# Shaping a nanobody interface against a RelE/ParE family toxin

The target is a type II toxin-antitoxin system RelE/ParE family toxin from Bacillaceae.

Target sequence: MHYASEDHSRILLSEEFCVSPQKDKRLGRDEDLLERIASSLDSLDDFGTDKNYYPAGNLEPKGDGWWCLRIRHKNNYWRILFRKVDLKNYGIINIFLKKENKISKRDWDTAKRIAKREGWL

Starting nanobody, numbered sequentially along the chain: EVQLVESGGGTVQPGGSLRLSCEVSGTKSSLYILGWDRQAPGKQRELVATISGRGRIKYADSVKGRFAISRDKDKNTVYLEMNNLKPEDTAVYYCDVRPSYFFLGAGDISWGQGTQVTVSS

Modelled complex:
Amino acid sequence: MHYASEDHSRILLSEEFCVSPQKDKRLGRDEDLLERIASSLDSLDDFGTDKNYYPAGNLEPKGDGWWCLRIRHKNNYWRILFRKVDLKNYGIINIFLKKENKISKRDWDTAKRIAKREGWL
Amino acid sequence: EVQLVESGGGTVQPGGSLRLSCEVSGTKSSLYILGWDRQAPGKQRELVATISGRGRIKYADSVKGRFAISRDKDKNTVYLEMNNLKPEDTAVYYCDVRPSYFFLGAGDISWGQGTQVTVSS
Repeated sequence: MHYASEDHSRILLSEEFCVSPQKDKRLGRDEDLLERIASSLDSLDDFGTDKNYYPAGNLEPKGDGWWCLRIRHKNNYWRILFRKVDLKNYGIINIFLKKENKISKRDWDTAKRIAKREGWL
Repeated sequence: EVQLVESGGGTVQPGGSLRLSCEVSGTKSSLYILGWDRQAPGKQRELVATISGRGRIKYADSVKGRFAISRDKDKNTVYLEMNNLKPEDTAVYYCDVRPSYFFLGAGDISWGQGTQVTVSS
């Protein structure tokens, strides 16, 4: 795991999240999308899970300590799953493209595996 | 591809001032930490100053209080104002760009060609 940047005191990134731009060119080659992701992490660092600081639908609790950030970009919705991992820190588990309203069992199983690997369950 | 073009170097007397500029193209500077390094003859390159995407500034101890880094996000340009120059400031000054966020490729630094600064009577 890594801190998101020198400027983020509350954001930890999973190994899977850190390598996702290299693994998915729709993500890694789209600087506008990367800017939207960075802006969402800035907001999470600044405001935590206070929904008043987010557009409707862009921050959702998912139960059992899971949270989801939605990023709309062009005709796609990207989802970032995260958890509060201690008193001050949020752990960013992964990012994926979502085609349906609910997160699939496969995506949940993947997220839980990553979170367990990082020690964030 | 990221390109960096430095300008503003030259020769000045001790106590003089210079302003270096670096135009960054091929990427959005908001995703990157911009900075200046320098290398004197026979010495290793050293970090002089950085400015992050969120505006956090760092200086080497040897230049604190004499140098000021700034950026113009609209022009994608970083500046280094150098005041009260000393002979030991003589070096080639390099502009650099590195990712602000670890998921954008930590350790990927792009460098300019350098601009000579000479402080001599």

The structures and binding effects described here may be plausible, but all are computed rather than measured.

## CDR2 and CDR3 contacts

The first variant carries S52Y, Y101K, F103A and L104F. In the starting nanobody, our incumbent, Ser52 hydrogen-bonds to target Asp7 and Tyr101 to target Asp42, while Phe103 and Leu104 cover a hydrophobic patch around target Phe17 and Leu34. Incorporating these mutations is predicted to reduce affinity. No reliable pose emerges. Removing two rings from the interface may be costly, but no single mutation can be blamed.

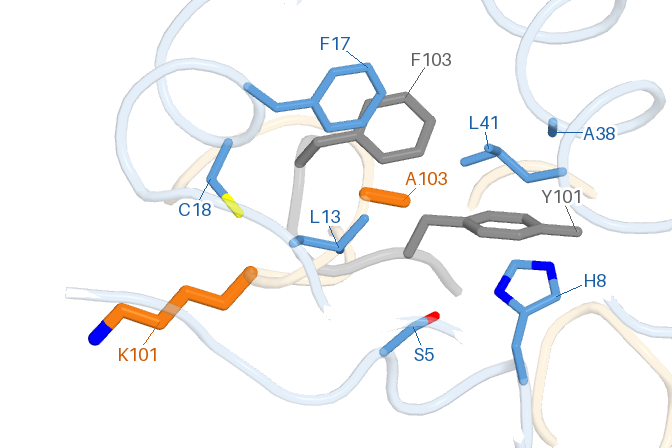
F103A and Y101K, with old side chains gray and new ones orange, near target His8, Leu13, Phe17 and Leu41 in blue. Only one of the repeated predictions is pictured each time, with dashes for its possible hydrogen bonds; the description keeps to bonds found in a majority of the models.

R54L replaces a CDR2 arginine that forms salt bridges with target Asp45 and Asp46 and also contacts Asp7 and Asp42. The computed binding outlook is likely negative. The new pose is uncertain, but leucine, unable to pair with carboxylates, probably suits this acidic cluster poorly.

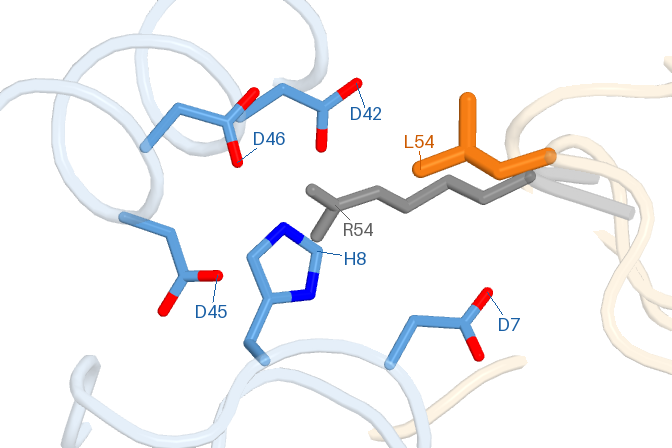
R54L, laid onto the incumbent's pose, beside target Asp7, Asp42, Asp45 and Asp46.

Next come Y32G, L34I, S100F and F103S. The binder's Tyr32 and Leu34 make no steady contact, Ser100 grazes target Ala4 and Ser5, and Phe103 fills the hydrophobic patch. On this prediction, the set would make binding weaker. No dependable pose is found, though a small serine could leave the patch uncovered.

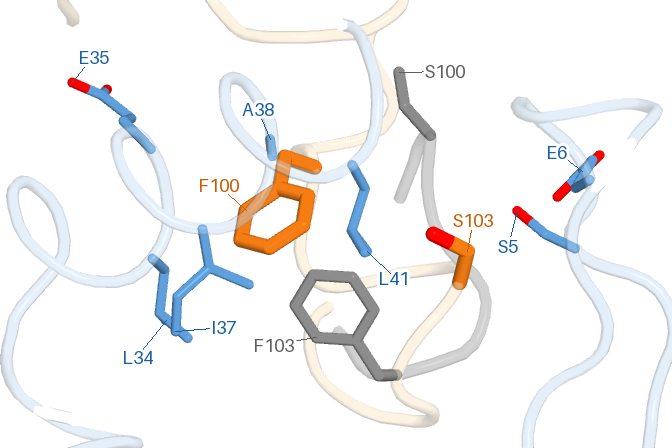
F103S and S100F near target Ser5, Glu6, Leu34, Ile37 and Leu41.

## The acidic helix and the N-terminal strand

S30A removes a CDR1 hydroxyl that hydrogen-bonds to target Glu35. Modeling suggests that the binder retains its affinity, and the incumbent stays. Ala30 only brushes that glutamate, so the bond seems to contribute little, as is common where water can substitute.

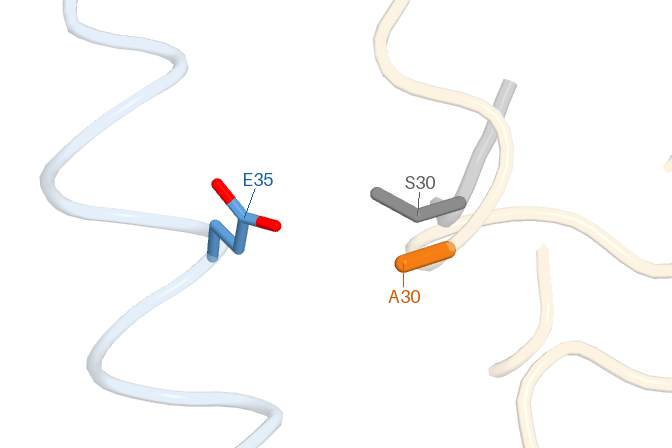
S30A beside target Glu35.

R54H and F102Y alter the arginine at the aspartate cluster and a phenylalanine lying against target His2 and Cys18, its backbone bonded to Ala4. In silico, this variant's affinity is on par with the incumbent's, and it is not adopted. Tyr102 preserves the old contacts. His54 gives up the salt bridges but hydrogen-bonds to target Asp42, while binder Lys58 gains a bridge to target Asp7. New polar contacts may offset the lost ones.

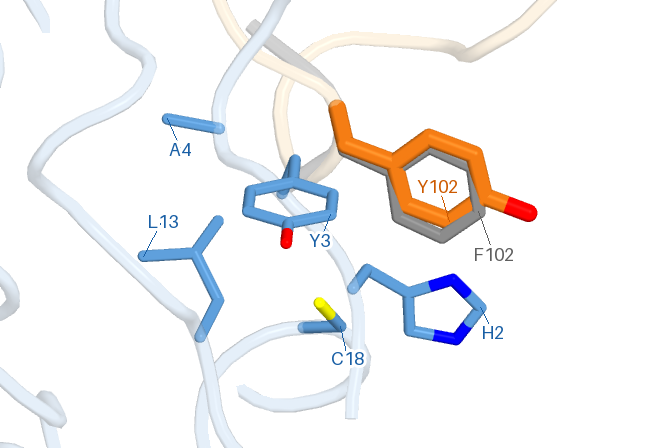
F102Y beside target His2, Tyr3, Ala4 and Cys18.

T27H and K28R change a threonine hydrogen-bonded to target Glu31 and a lysine paired with target Asp32 and Glu35. Incorporating them is not expected to alter affinity, so neither is kept. His27 has no steady partner, while Arg28 keeps both salt bridges and adds one to target Glu31. Loss and gain may cancel.

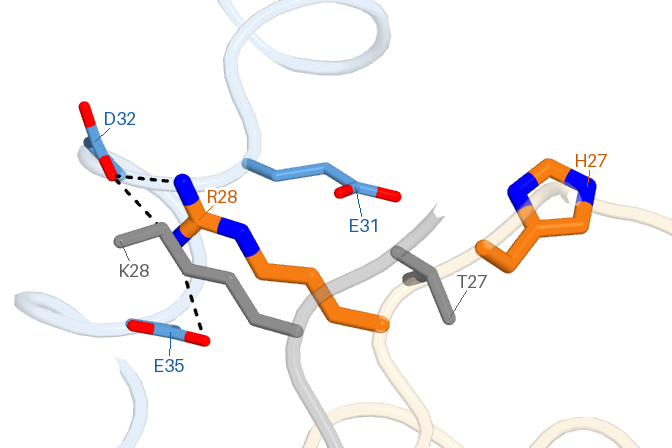
K28R and T27H facing target Glu31, Asp32 and Glu35.

## CDR3 and the hydrophobic patch

F103K puts a charge in place of the ring that contacts target Leu13, Phe17, Cys18, Leu34, Ile37 and Leu41. The predicted binding outlook is likely positive, and this variant becomes the incumbent. Lys103 forms a salt bridge with target Glu15, a hydrogen bond with Tyr3, and backbone bonds with Cys18 and Gln22. Meanwhile, binder Phe102 moves onto the hydrophobic patch and Tyr101 reaches target Leu41. The likely benefit is that the rearranged loop gains polar anchors while keeping the patch covered.

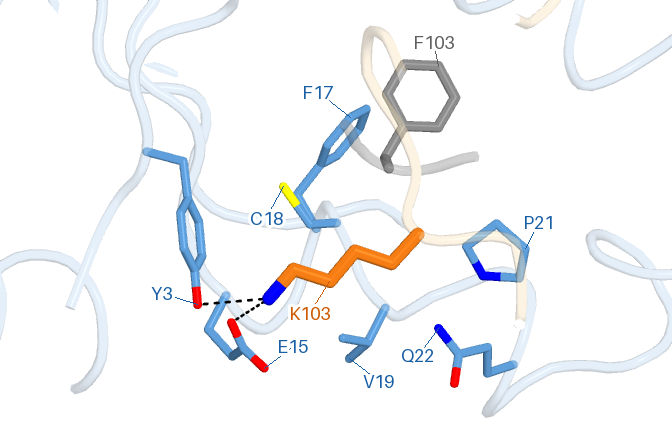
F103K among target Tyr3, Glu15, Cys18, Val19 and Gln22.

S30Y, L31P, Y32R and Y101W are tried on that background. Binder Ser30 and Leu31 contact the helix around target Glu35, Tyr32 has no steady partner, and Tyr101 hydrogen-bonds to target His8 and Asp42. Modeling suggests that the binder loses affinity. Arg32 gains salt bridges and Trp101 spreads across the patch, but Tyr30 and Pro31 disengage, and Phe102 loses target Phe17 and Ile37. The larger ring may displace its neighbour, adding to the CDR1 losses.

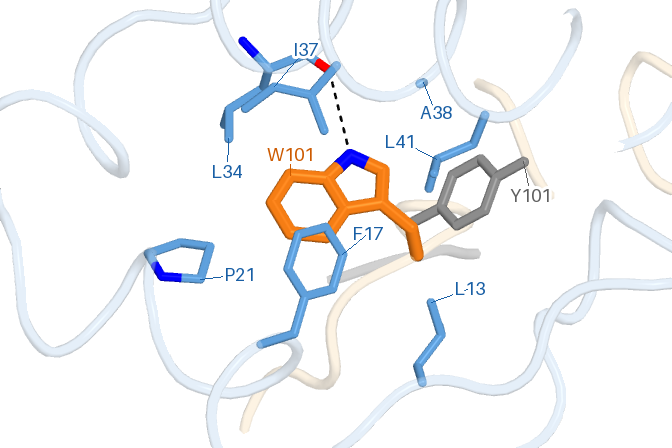
Y101W against target Phe17, Pro21, Leu34, Ile37 and Leu41.

R98Y and F102G replace an arginine that skims target Glu6 and the ring now resting on target Phe17, Pro21, Leu34 and Ile37. On this prediction, the pair would make binding far weaker. The pose is unresolved. Glycine plausibly vacates the patch and loosens the loop, although R98Y may also contribute.

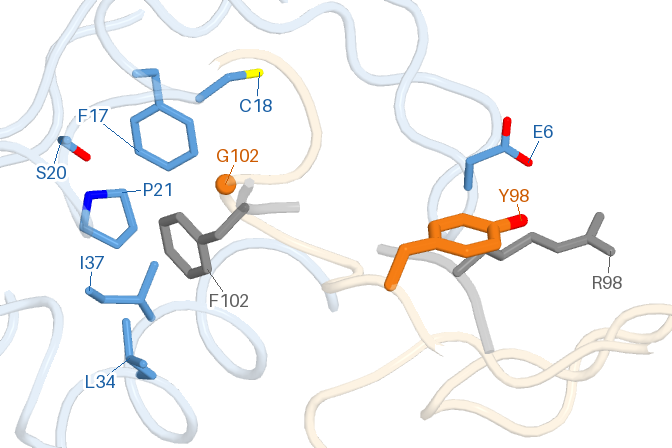
F102G and R98Y near target Glu6, Phe17, Pro21, Leu34 and Ile37.

Y101F and L104F change the tyrosine bonded to target His8 and Asp42 and a leucine now touching target Pro21. In silico, affinity improves over the incumbent, and both mutations are carried forward with F103K. Phe101 forgoes the hydrogen bonds but adds target Ser5 and Phe17 to its packing, while Phe104 spans target Pro21 and Leu34. Broader nonpolar coverage probably helps, though neither mutation is tested alone.

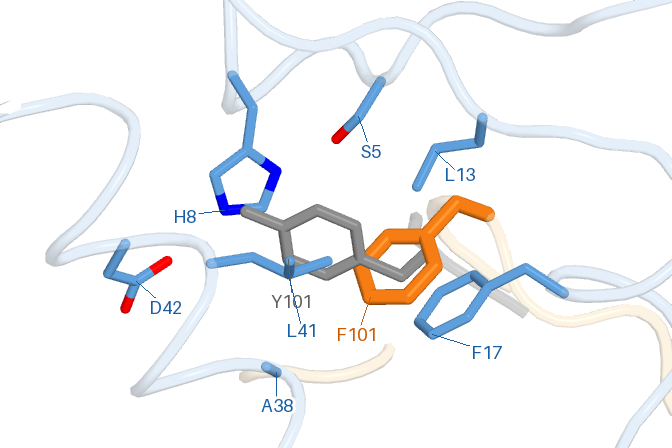
Y101F among target Ser5, His8, Leu13, Phe17, Ala38 and Leu41.

## Around target Asp7 and the neighbouring helices

The next variant combines L31F, Y32K, G55S and S100Y. Binder Leu31 rests on target Leu34 and Glu35, Tyr32 grazes target Glu31, and Gly55 and Ser100 lightly touch target Asp7. Incorporating the set is predicted to reduce affinity. Lys32 pairs with target Glu31, and Phe31 and Tyr100 both reach target Ala38, but Phe101 loses that contact along with target Ser5 and His8. The added rings may crowd it out.

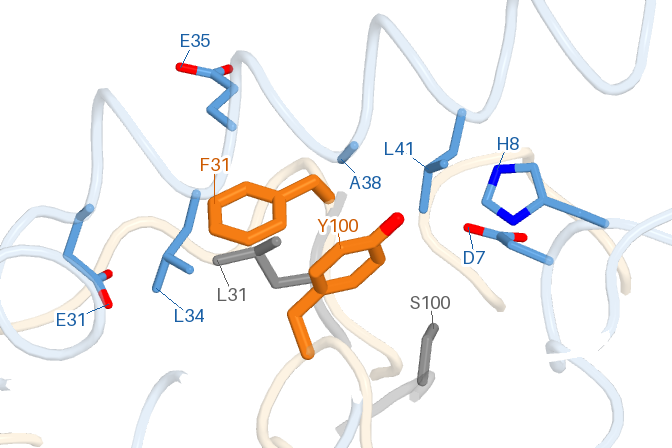
L31F and S100Y near target Asp7, His8, Leu34, Glu35 and Ala38.

T50H, S52Y, F101H and G105Y follow. Binder Thr50 and Gly105 just reach target Glu6 and Gln22, respectively, Ser52 bonds to target Asp7, and Phe101 sits in the patch. The computed binding outlook is strongly negative. Without a trustworthy pose, one can only suspect excess bulk at the small positions or a ring too polar for the patch.

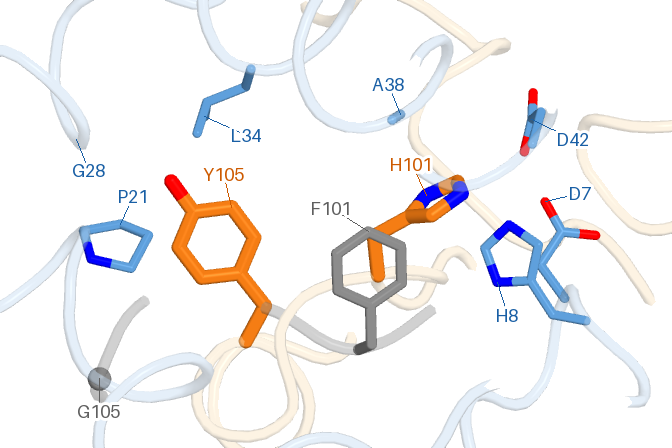
F101H and G105Y near target His8, Pro21, Leu34, Ala38 and Asp42.

S52T and F102P alter the serine bonded to target Asp7 and the ring covering target Phe17, Pro21, Leu34 and Ile37. On this prediction, they would make binding weaker. Thr52 keeps the bond, but Pro102 turns to target Tyr3. Although Phe104 picks up target Phe17 and Cys18, Phe101 loses the former and Lys103 the latter. The cost probably lies in this reshaping of CDR3.

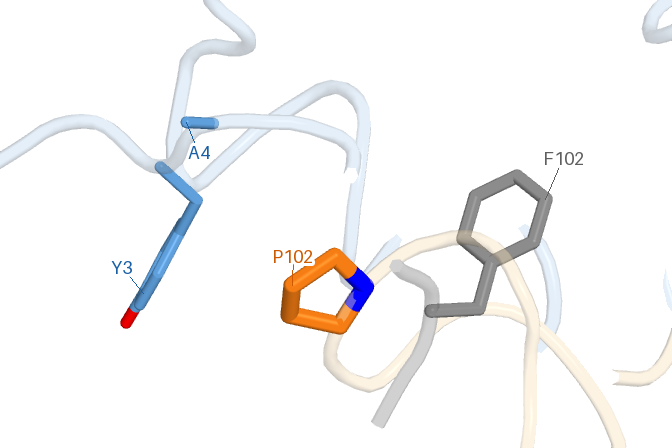
F102P beside target Tyr3 and Ala4, with the old binder laid onto the new pose.

F102P is next paired with K103L, replacing both that ring and the lysine anchored to target Tyr3 and Glu15. Modeling suggests that the binder loses a great deal of affinity. Pro102 touches target Tyr3 and Cys18, and Leu103 lies against target Phe17, Cys18 and Pro21 with none of lysine's polar bonds. The steeper drop than in the previous variant suggests that those bonds matter.

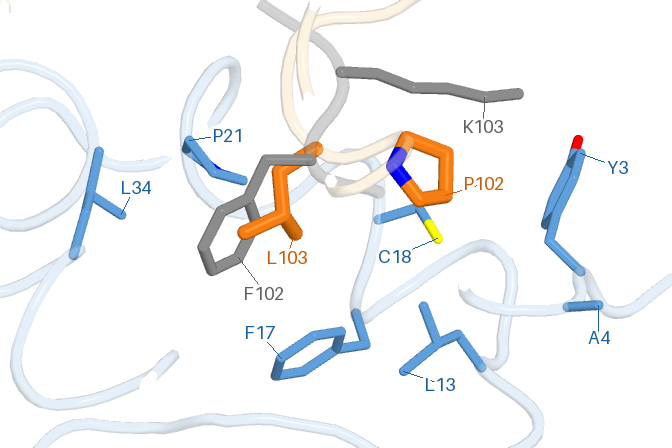
K103L and F102P near target Tyr3, Phe17, Cys18 and Pro21.

F101I and F102L exchange two rings on the hydrophobic patch for branched aliphatic side chains. In silico, affinity declines sharply relative to the incumbent. Both still reach the patch, but Ile101 loses target Phe17 and Ala38, Leu102 loses target Pro21, and Lys103 releases target Tyr3. Hydrophobicity alone appears insufficient, with size and shape also counting.

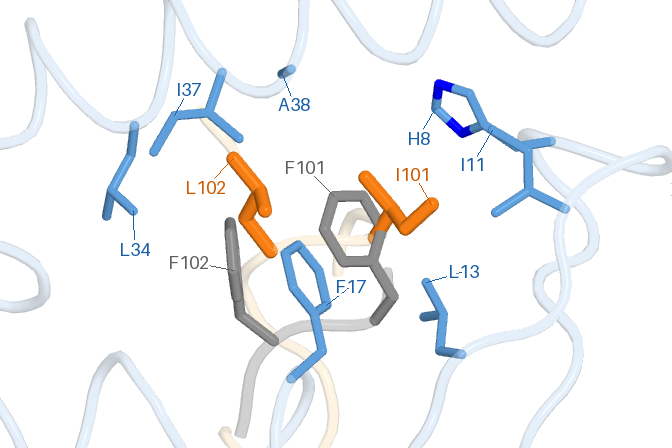
F101I and F102L against target His8, Leu13, Phe17, Leu34 and Ile37.

S52P and F102M again change the serine at target Asp7 and the ring between target Phe17 and Leu34. Incorporating them is expected to reduce affinity greatly. Pro52 loses the hydrogen bond, Met102 retains only target Phe17 and Pro21, and binder Lys58 parts from target Glu6. Weakening polar and nonpolar contacts together may explain the drop.

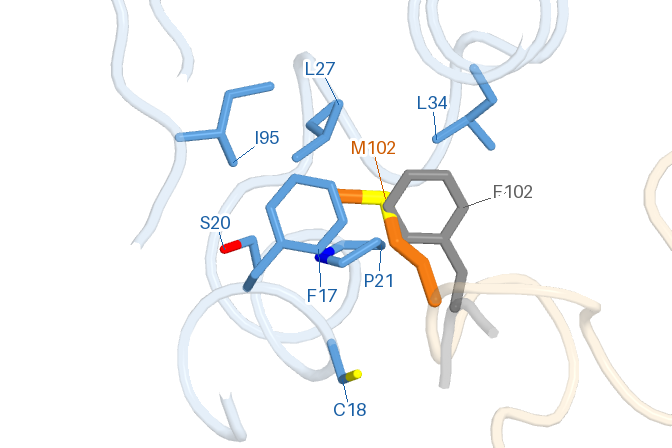
F102M near target Phe17, Cys18, Pro21 and Leu34.

Another variant joins S52T, G53A, S100R and F102P. Binder Ser52 and the Gly53 backbone bond to target Asp7, which Ser100 only grazes, and Phe102 covers the patch. The predicted binding outlook is likely positive, and all four mutations enter the incumbent. Arg100 bridges target Asp7 and Asp42, Thr52 and Ala53 preserve their hydrogen bonds, Pro102 meets target Tyr3, and Phe104 takes over target Phe17. Since S52T with F102P fares worse on the same background, the difference lies in G53A, S100R or both. The arginine's salt bridges are the most apparent explanation.

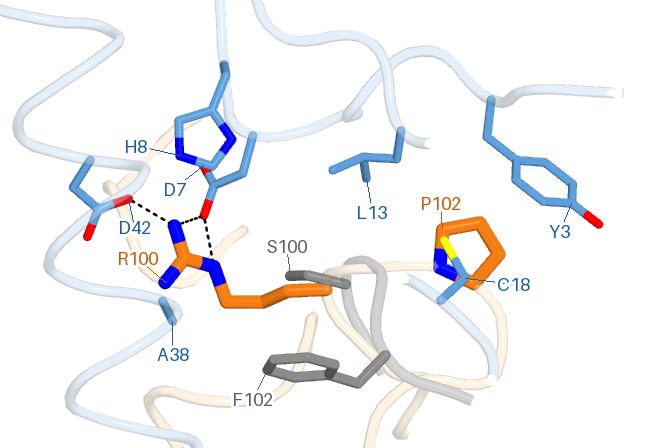
F102P and S100R near target Tyr3, Asp7, His8 and Asp42, with the old binder laid onto the new pose.

## The CDR1 rim

G26D replaces a glycine in glancing contact with target Glu31. On this prediction, it would make binding weaker, so the incumbent stays. Asp26 has no steady partner, and the contacts do not explain the loss. Repulsion from the acidic helix or reduced backbone freedom could be responsible.

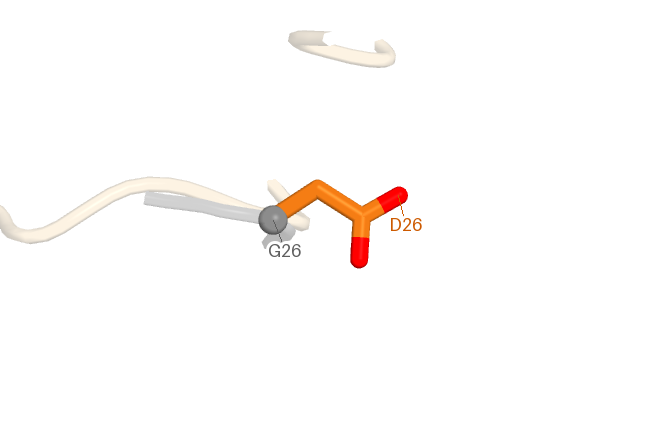
G26D, with no target residue close enough to be drawn.

## The whole interface

The best design carries S52T, G53A, S100R, Y101F, F102P, F103K and L104F. It is predicted to bind far better than the starting nanobody, with moderate confidence in the modeled interface.

Final sequence: EVQLVESGGGTVQPGGSLRLSCEVSGTKSSLYILGWDRQAPGKQRELVATITARGRIKYADSVKGRFAISRDKDKNTVYLEMNNLKPEDTAVYYCDVRPRFPKFGAGDISWGQGTQVTVSS

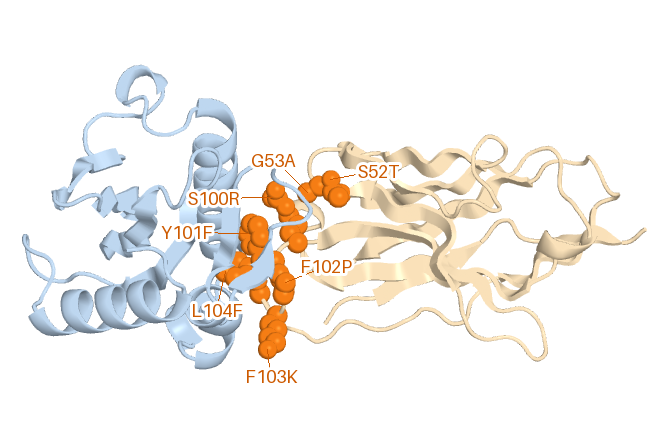
The final complex, with the target pale blue, the binder pale orange and the side chains that differ from the start as orange spheres.

The predictions favor aromatic cover for the target's hydrophobic patch. Binder Phe101 lies on target His8, Leu13, Ala38 and Leu41, and binder Phe104 on target Phe17, Cys18, Pro21, Leu34 and Ile37. Beside them, a lysine at binder position 103 ties the loop to target Glu15 and Tyr3. Position 102 generally favors a ring, with proline coming out ahead only alongside Thr52, Ala53 and Arg100.

Around this core, the models favor positive charges and hydrogen-bond donors facing the target's acids. Binder Arg54 and Arg100 engage the cluster of target Asp7, Asp42, Asp45 and Asp46, helped by a small hydroxyl side chain at position 52. Binder Arg98 pairs with target Glu6, and Lys28 with target Asp32 and Glu35, along a CDR1 edge that tolerates modest changes.

The same predictions argue against leucine at binder position 54 or 103, aspartate at 26, non-aromatic or polar replacements for Phe101, and bulky neighbours that crowd it. Many of these warnings come from combined mutations, so each substitution is best judged by what the whole loop still covers afterwards.